Side-chain substitutions in a minibinder against a bacteriophage CI repressor

The starting design is a helical minibinder of 85 residues that rests its second and third helices against the target, a bacteriophage CI repressor from Spirosoma, or possibly one domain of it. All structures and changes in binding described here come from computation, not experiment.

Target sequence: MSPTVFLESLNSFFNLSNAILHQTHLDRKNTSVLGDMVGLSHNSVRNRYRNPKLWRISEIKVLADHYHLPTRSCTHMHNTLPDLVGYLQQLPSQERRKFERLSQVKTINMAKRLNDDWSLLDLEKIQSGFKQWVTK

Starting binder sequence: SSMSEEDEELLKEFRKALKELEDILAKSEVDLDDILYILYYFMEQFFERHGITDEELALFMEGAVGRVYQEVVRRREARARARLQ

Structure prediction before any mutation:
């Protein structure tokens, strides 16, 4: 897997996700209605409005379905995470530790969370680590 | 590189067409609620016209739509603020 290709995929997913989330905010859906759609409590939805990086890949997929938009970017991102973690775990120890410092995420914890529903914040940390690692 | 040369040319053509649509939408009075739908409709028409079947190419084109949506919204908001001041 090429880091450059992965970064392009991440950037595309972020651009689409941000557009979907902005459209959701324009619709001004009641927090209870939105919470029922994505499986969140009222307070959880309110926190996501305050900090959009808390939205998770599966929740964005539900929003995309609601707007009758393709969900392929959400599925692709979810399916790519095991390949990303495998790549990082196969790095020489020195390079892996460098990535972990830059991203502020340990690769062992990423492996433990592969079945978790990742947030935009989780992905942003990985993107930041890759950008710094590739350019340095 | 990651994509074929043909795919890269299609992506460039798509981005160029999106830029023209960006300018039209940013200057328009179209409801903000409709902008994302219009951009996706344009993308779907482009997919059909050019027979887009490669999933990676489609993902990159969707990302371009997302970026253009954000720029249209930003430009429309800036225009609205200038009118109020």
């Amino acid at each position: 897997m090429s880091p450059t290709v992965f970064l392009e995929s991440l950037n595309s997913f972020f651009n689409l996700s941000n557009a979907i989330l902005h459209q959701t905010h324009l619709d001004r859906k009641n927090t209870s209605v939105l919470g029922d759609m994505v499986g969140l409590s009222h307070n959880s939805v309110r926190n996501r409005y305050r900090n959009p990086k808390l939205w998770r890949i599966s929740e964005i997929k539900v929003l995309a379905d609601h707007y009758h938009l393709p969900t392929r970017s959400c599925t692709h991102m979810h399916n790519t995470l095991p390949d990303l973690v495998g790549y990082l775990q196969q790095l020489p120890s020195q390079e892996r530790r460098k990535f972990e410092r830059l991203s502020q995420v340990k690769t062992i914890n990423m492996a433990k969370r592969l079945n978790d529903d990742w947030s935009l914040l989780d992905l942003e940390k990985i993107q930041s680590g890759f950008k710094q690692w590739v350019t340095k | 590189s990651s994509m074929s040369e043909e795919d890269e040319e299609l992506l460039k053509e798509f981005r160029k067409a999106l830029k023209e649509l960006e300018d039209i939408l940013a200057k328009s009075e179209v409801d903000l609620d409709d902008i994302l739908y219009i951009l996706y409709y344009f993308m779907e028409q482009f997919f059909e016209r050019h027979g887009i079947t490669d999933e990676e190419l489609a993902l990159f084109m969707e990302g371009a739509v997302g970026r253009v949506y954000q720029e249209v919204v930003r430009r429309r908001e800036a225009r609205a603020r200038a009118r109020l001041q």

On binder helix 2, L36 and Y40 cover a largely nonpolar patch formed by target L16, A19, L69 and P70. On helix 3, A58, L59 and E62 gather around target R72, with E62 forming a salt bridge. Farther along, R67 and Q70 meet target N15, while Y69 and V73 lie against target H22.

Each candidate is made from the baseline, the best design so far, and compared with it. Residues belong to the binder unless identified as the target's.

1. The first candidate combines F47->I and L59->V. F47, on helix 2, only grazes target R72, while L59 packs against target R72, S73 and H76. Predicted binding is greatly reduced, and the model finds no reliable placement for the binder. Both new side chains are smaller and branch close to the backbone, which could loosen packing, but neither substitution can be blamed separately.

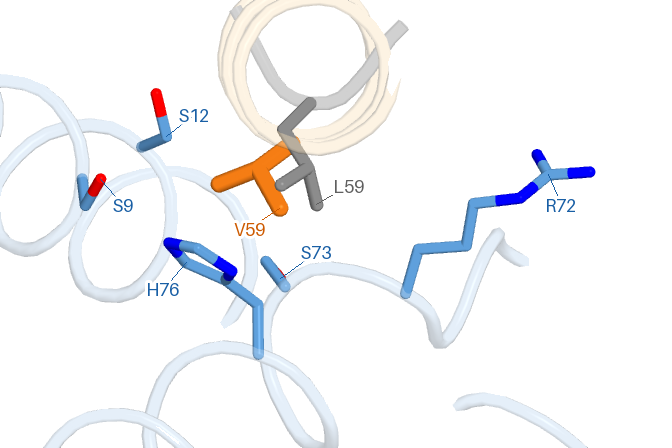
L59->V beside target R72, S73 and H76; in the close-ups, the old side chain is gray, the new one orange and the target's residues blue. In every panel, a dashed line is a polar contact in that particular model; the text follows the consensus of the predictions, so the two can differ.

2. L32->Y alters a helix 2 residue that brushes target Q23 and L26, and R67->L alters one that rests on target N15. This candidate is much less likely to bind, by the model, and its position on the target is uncertain. Leucine may be a poor neighbor for a polar asparagine, or tyrosine may be too bulky at position 32.

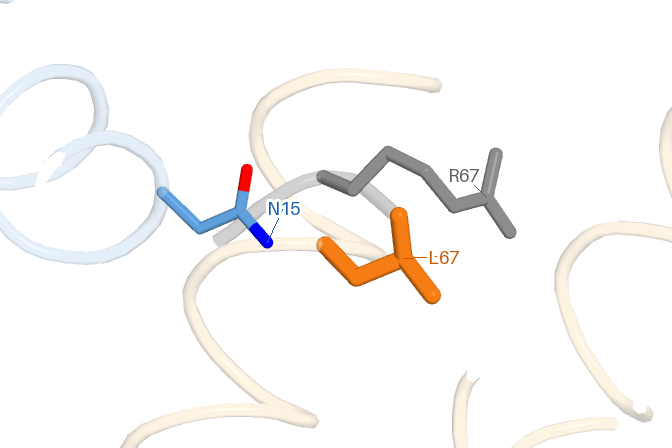
R67->L shown with target N15.

3. Next come D33->Q and A78->E. D33, on helix 2, hydrogen-bonds through its backbone to target Q23 and holds its negative charge near target D27; A78, late in helix 3, has no lasting target contact. The pair is computed to be favorable and becomes the baseline. Q33 keeps the backbone bond and adds a hydrogen bond to the backbone of target L26. Nearby, Y37 now bonds to the backbone of target Y67 and packs against target L69. Relief of charge repulsion is a plausible cause, although E78 may contribute indirectly.

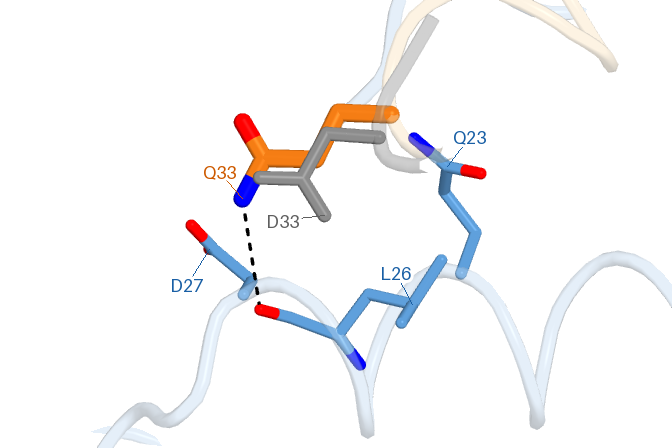
D33->Q with target Q23, L26 and D27.

4. L36->F and F60->H affect both contact helices. L36 lies against target A19 and L69, and F60 against target E8 and S9. The result is a far poorer predicted binder, with no dependable bound structure. A larger ring at 36 or a more polar one at 60 might upset the fit, but there are no contacts to distinguish these explanations.

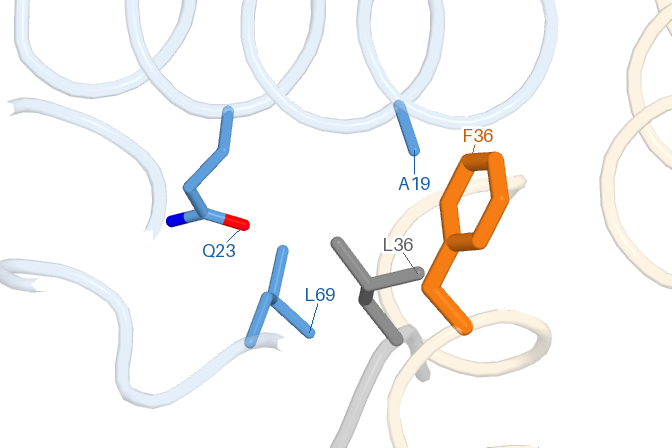
L36->F among target A19, Q23 and L69.

5. Early in helix 3, E56->Q removes a charge that just reaches target V5, and L59->E introduces one where leucine meets target R72, S73 and H76. Together they are predicted to be very harmful, and the binder has no convincing docked position. Glutamate might seem a natural partner for target R72, but position 59 probably needs nonpolar surface more than an opposite charge.

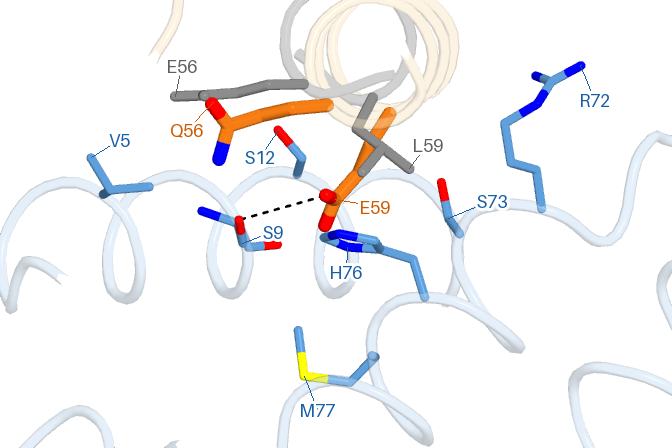
L59->E and E56->Q with target V5, R72, S73 and H76.

6. This candidate carries Y40->M and G66->V. The Y40 ring covers target L16, L69 and P70, while G66, on helix 3, lightly meets target N15, L16 and A19. Predicted binding falls sharply, leaving no well-defined complex. Flexible methionine may not replace the broad face of the ring, and valine may crowd a spot where glycine allows a close approach.

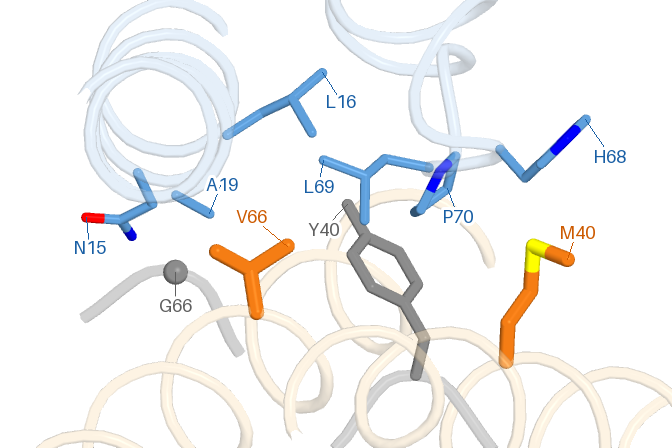
Y40->M and G66->V with target N15, L16, A19, L69 and P70.

7. E62->Q is paired with R67->K. E62 touches target L16 and forms the salt bridge with target R72, and R67 leans on target N15. The substitutions are computed to be strongly unfavorable. Q62 and K67 make only glancing contacts, and the salt bridge is gone. Glutamine has the shape of glutamate without its charge, which suggests that the charge matters, though losing the flat guanidinium group at 67 may also count.

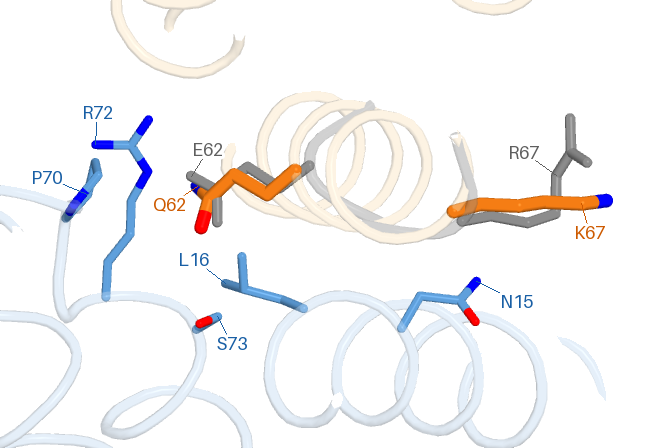
E62->Q and R67->K with target N15, L16, P70 and R72.

8. L59->V is now combined with F60->E. L59 contacts target R72, S73 and H76, and F60 covers target E8 and S9. Predicted binding is greatly improved, and both substitutions enter the baseline. V59 stays against target R72 and H76, while E60 hydrogen-bonds to target S12. In addition, E55 settles against target R72 and E62 bonds to target S73. A polar side chain at 60 probably suits this serine-bearing surface better than a nonpolar ring. Valine is evidently acceptable at 59 here, so the loss in candidate 1 may reflect F47->I or the different surrounding sequence.

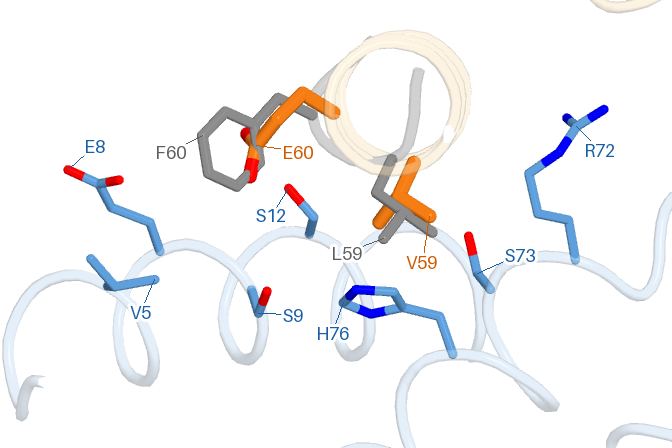
L59->V and F60->E with target E8, S9, S12, R72 and H76.

9. Y40->F removes the hydroxyl from the ring over target L16, L69 and P70, while E62->Y replaces the acid that pairs with target R72 and bonds to target S73. This is a poorer predicted binder. F40 keeps the same packing partners, but Y62 lies on target P70 without the former polar interactions, and A58 and V59 lose their packing with target R72. As in candidate 7, the contacts point toward the missing acid at 62.

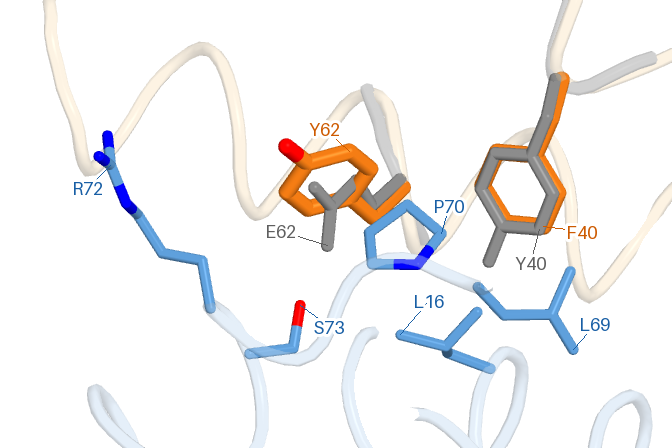
E62->Y and Y40->F with target L16, L69, P70, R72 and S73.

10. Y37->V accompanies G66->L. Y37 bonds to the backbone of target Y67 and packs with target Y67 and L69; G66 skims target N15, L16 and A19. By the model, binding becomes far less likely, and no trustworthy arrangement emerges. Valine cannot supply a side-chain hydrogen bond. Both candidates that enlarge G66 also fare badly, suggesting limited room, although each removes an interface tyrosine as well.

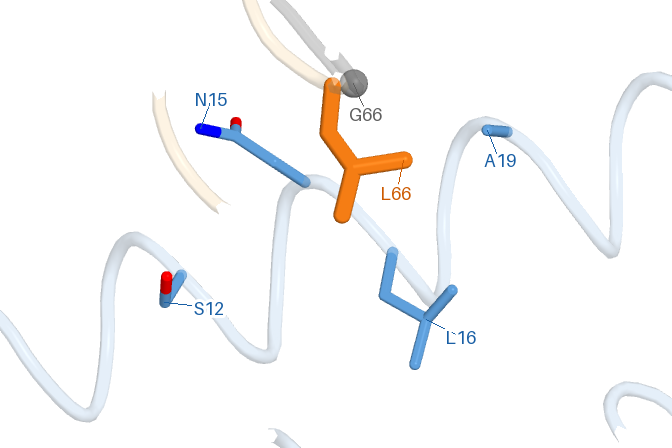
G66->L beside target S12, N15, L16 and A19.

11. E56->Q and R75->Q neutralize two helix 3 residues, neither in steady contact with the target. The pair is predicted to be helpful and is carried forward. Q56 forms a hydrogen bond to target S9, while Q75 still has no regular partner. E55 gains packing against target H76, but E60 loses its bond to target S12. The new amide contact is the most visible explanation, though its effect is not separated from that of Q75.

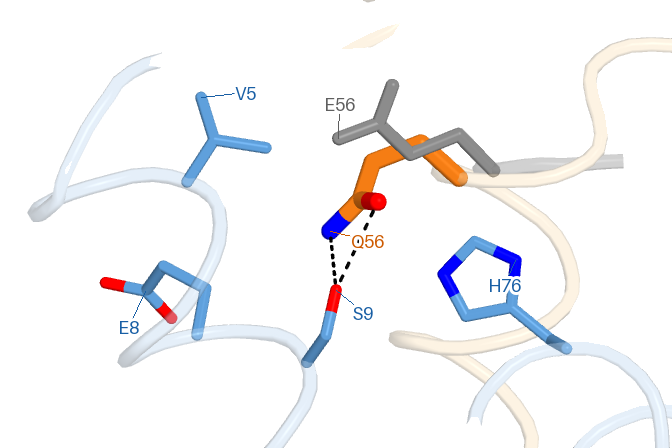
E56->Q with target V5, E8, S9 and H76.

12. E29->M changes a loop residue with no persistent target contact, and A58->Q lengthens a side chain lying against target R72. Predicted binding is much reduced. The binder shifts, and neither new residue steadily engages the target. Q33 and L36 lose their interactions with target Q23, and Q70 loses its bond to target N15. Glutamine may be too long for the space at 58, displacing even distant parts of the interface.

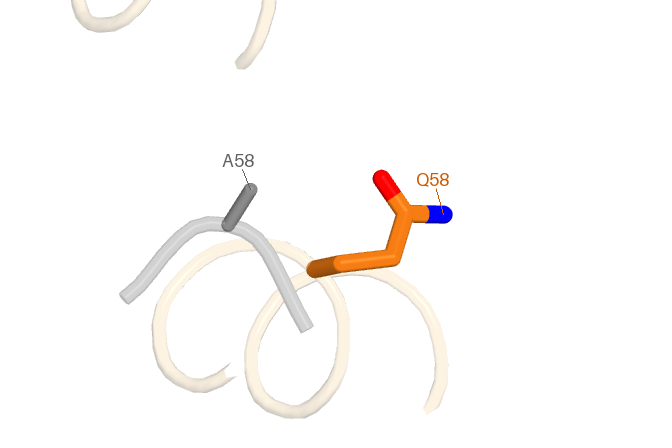
A58->Q with the old binder laid onto the new pose, where no target residue is near enough to draw.

13. V59->N and E60->N place asparagines side by side. V59 packs with target R72 and H76, and E60 sits near the like charge of target E8. The combination is computed to be highly unfavorable. N59 bonds to target S73 and still meets target H76 but leaves target R72, and N60 only brushes target E8 and S12. F47 gains contact with target R72, while R67 loses target N15. Lost nonpolar packing and asparagine's low helix propensity may outweigh any relief of repulsion.

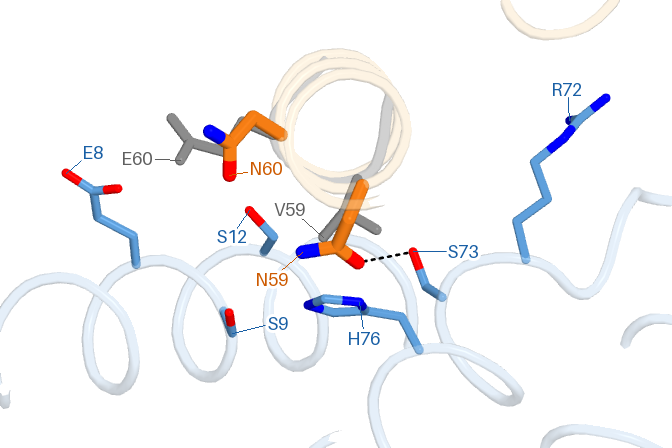
V59->N and E60->N with target E8, S12, R72, S73 and H76.

14. S1->W and E55->Y introduce aromatic rings. S1, at the chain's start, scarcely reaches target V5, and E55 rests on target H76. The candidate is a much poorer predicted binder. Even so, W1 packs against target E8, Y55 lies on target R72 and H76 and bonds to the backbone of that arginine, and E62 gains contacts with target P70 and S73. Q70 does lose its bond to the backbone of target N15, but the contacts do not readily explain so large a decline.

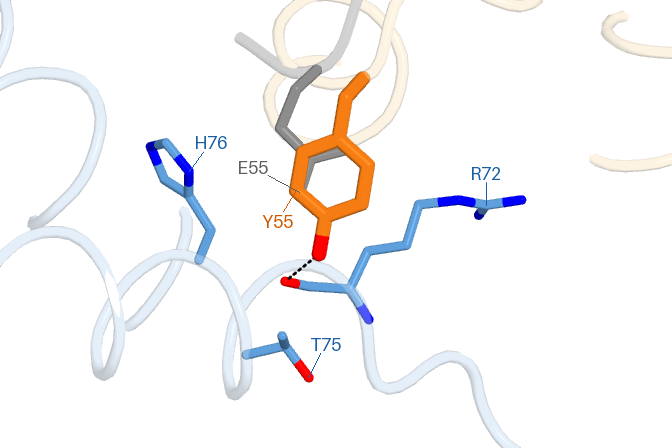
E55->Y beside target R72, T75 and H76.

15. G63->Y adds bulk where helix 3 passes lightly over target S12 and N15, and Q70->S shortens the side chain bonded to the backbone of target N15. Predicted binding is reduced. Y63 packs against target S9 and S12, but S70 appears too short to keep the hydrogen bond. Y40 also loses target L16, E55 loses target H76, and Q56 loses its bond to target S9. The new ring may gain its contacts at the expense of others.

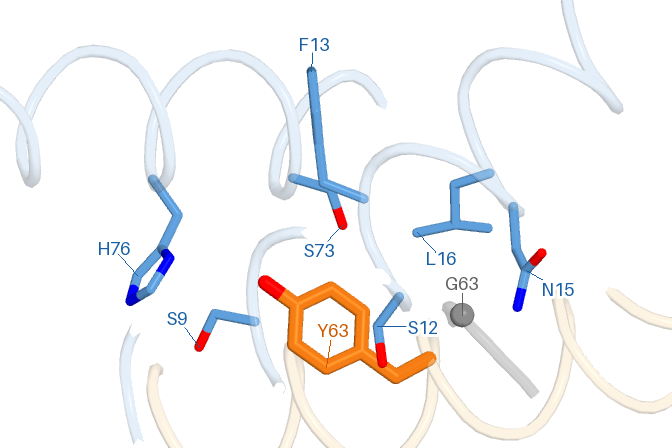
G63->Y with target S9, S12, N15 and L16.

16. Q33->T is tried with V59->K. Q33 bonds through its backbone to target Q23, and V59 sits against target R72 and H76. These substitutions are predicted to be severely harmful, and the model cannot place the binder with confidence. Lysine would bring a positive charge close to target R72. With glutamate and asparagine also appearing in poor candidates, position 59 seems to prefer a nonpolar residue, although threonine at 33 may share the blame.

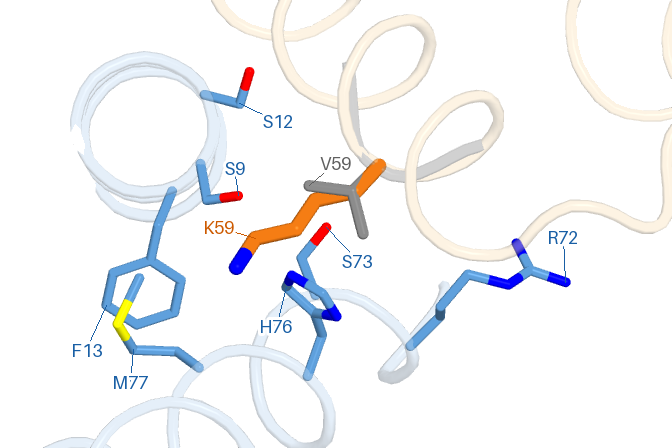
V59->K, with the variant laid onto the earlier design's pose, near target R72, S73 and H76.

17. A58->P replaces the alanine against target R72, and E60->K reverses the charge beside target E8. The model makes this candidate far less likely to bind. K60 does form a salt bridge with target E8, and P58 still meets target R72, joined by F47. However, Y37 and Q56 lose their hydrogen bonds to the target, and R67 leaves target N15. Proline lacks a backbone amide hydrogen and may distort helix 3, masking any benefit from the new charge pair.

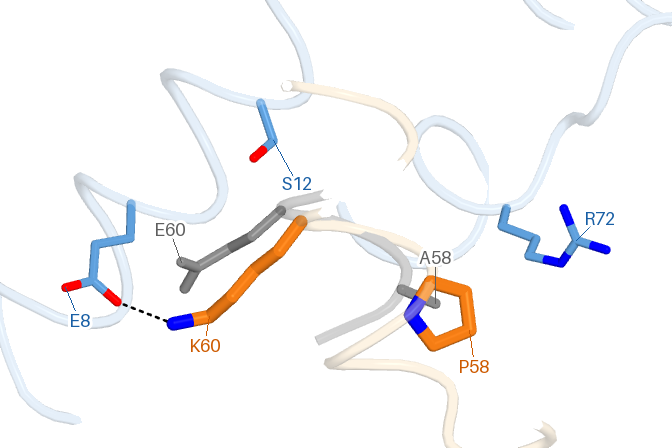
E60->K and A58->P with target E8, S12 and R72.

18. L36->F is combined with E60->D. L36 contacts target A19, Q23 and L69, while E60 lies near target E8. Predicted binding is essentially unchanged, and the baseline is retained. F36 keeps leucine's partners and also reaches target L16, I20 and P70, while D60 bonds to target S12. Y40 loses its packing with target L16, so the larger ring may mostly redistribute contact. Its tolerance here suggests that candidate 4 suffered from F60->H or from its different sequence background.

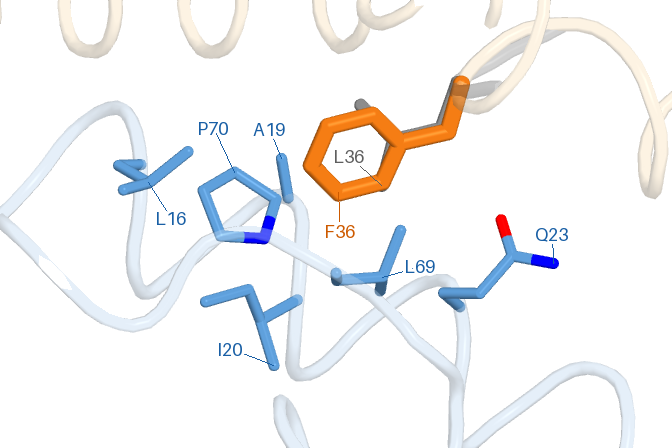
L36->F among target L16, A19, I20, Q23, L69 and P70.

The best design overall is candidate 11, which carries D33->Q, E56->Q, L59->V, F60->E, R75->Q and A78->E. It is a far better predicted binder than the starting design, and its interface is modelled with confidence.

Final binder sequence: SSMSEEDEELLKEFRKALKELEDILAKSEVDLQDILYILYYFMEQFFERHGITDEQLAVEMEGAVGRVYQEVVRQREERARARLQ

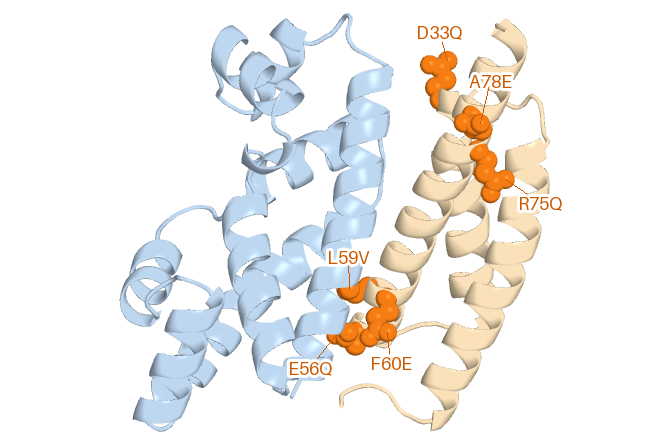
The final complex, with the target pale blue, the binder pale orange and the side chains that differ from the start as orange spheres.

The predictions favor a binder whose helix 2 covers target L16, A19, L69 and P70 with nonpolar and aromatic side chains: leucine or phenylalanine at 36, and tyrosines at 37 and 40. At the edge of this patch, neutral glutamine at 33 appears preferable to an acid beside target D27. On helix 3, they favor surrounding target R72 with a small alanine at 58, a nonpolar residue such as valine at 59, and a salt-bridging glutamate at 62. Polar residues suit the surface around target S9 and S12, with glutamine at 56 and glutamate or aspartate at 60, despite nearby target E8. R67 and Q70 at target N15, and Y69 and V73 at target H22, complete the modelled interface.

Because the substitutions come in pairs, preferences at single positions remain inferences. With that limit, the predictions argue against charged or polar residues at 59, loss of the acid at 62, proline or a long side chain at 58, and added bulk at G63 or G66. They also disfavor adding contacts at the cost of established ones, such as the hydrogen bonds from Y37 and Q70 to the target's backbone.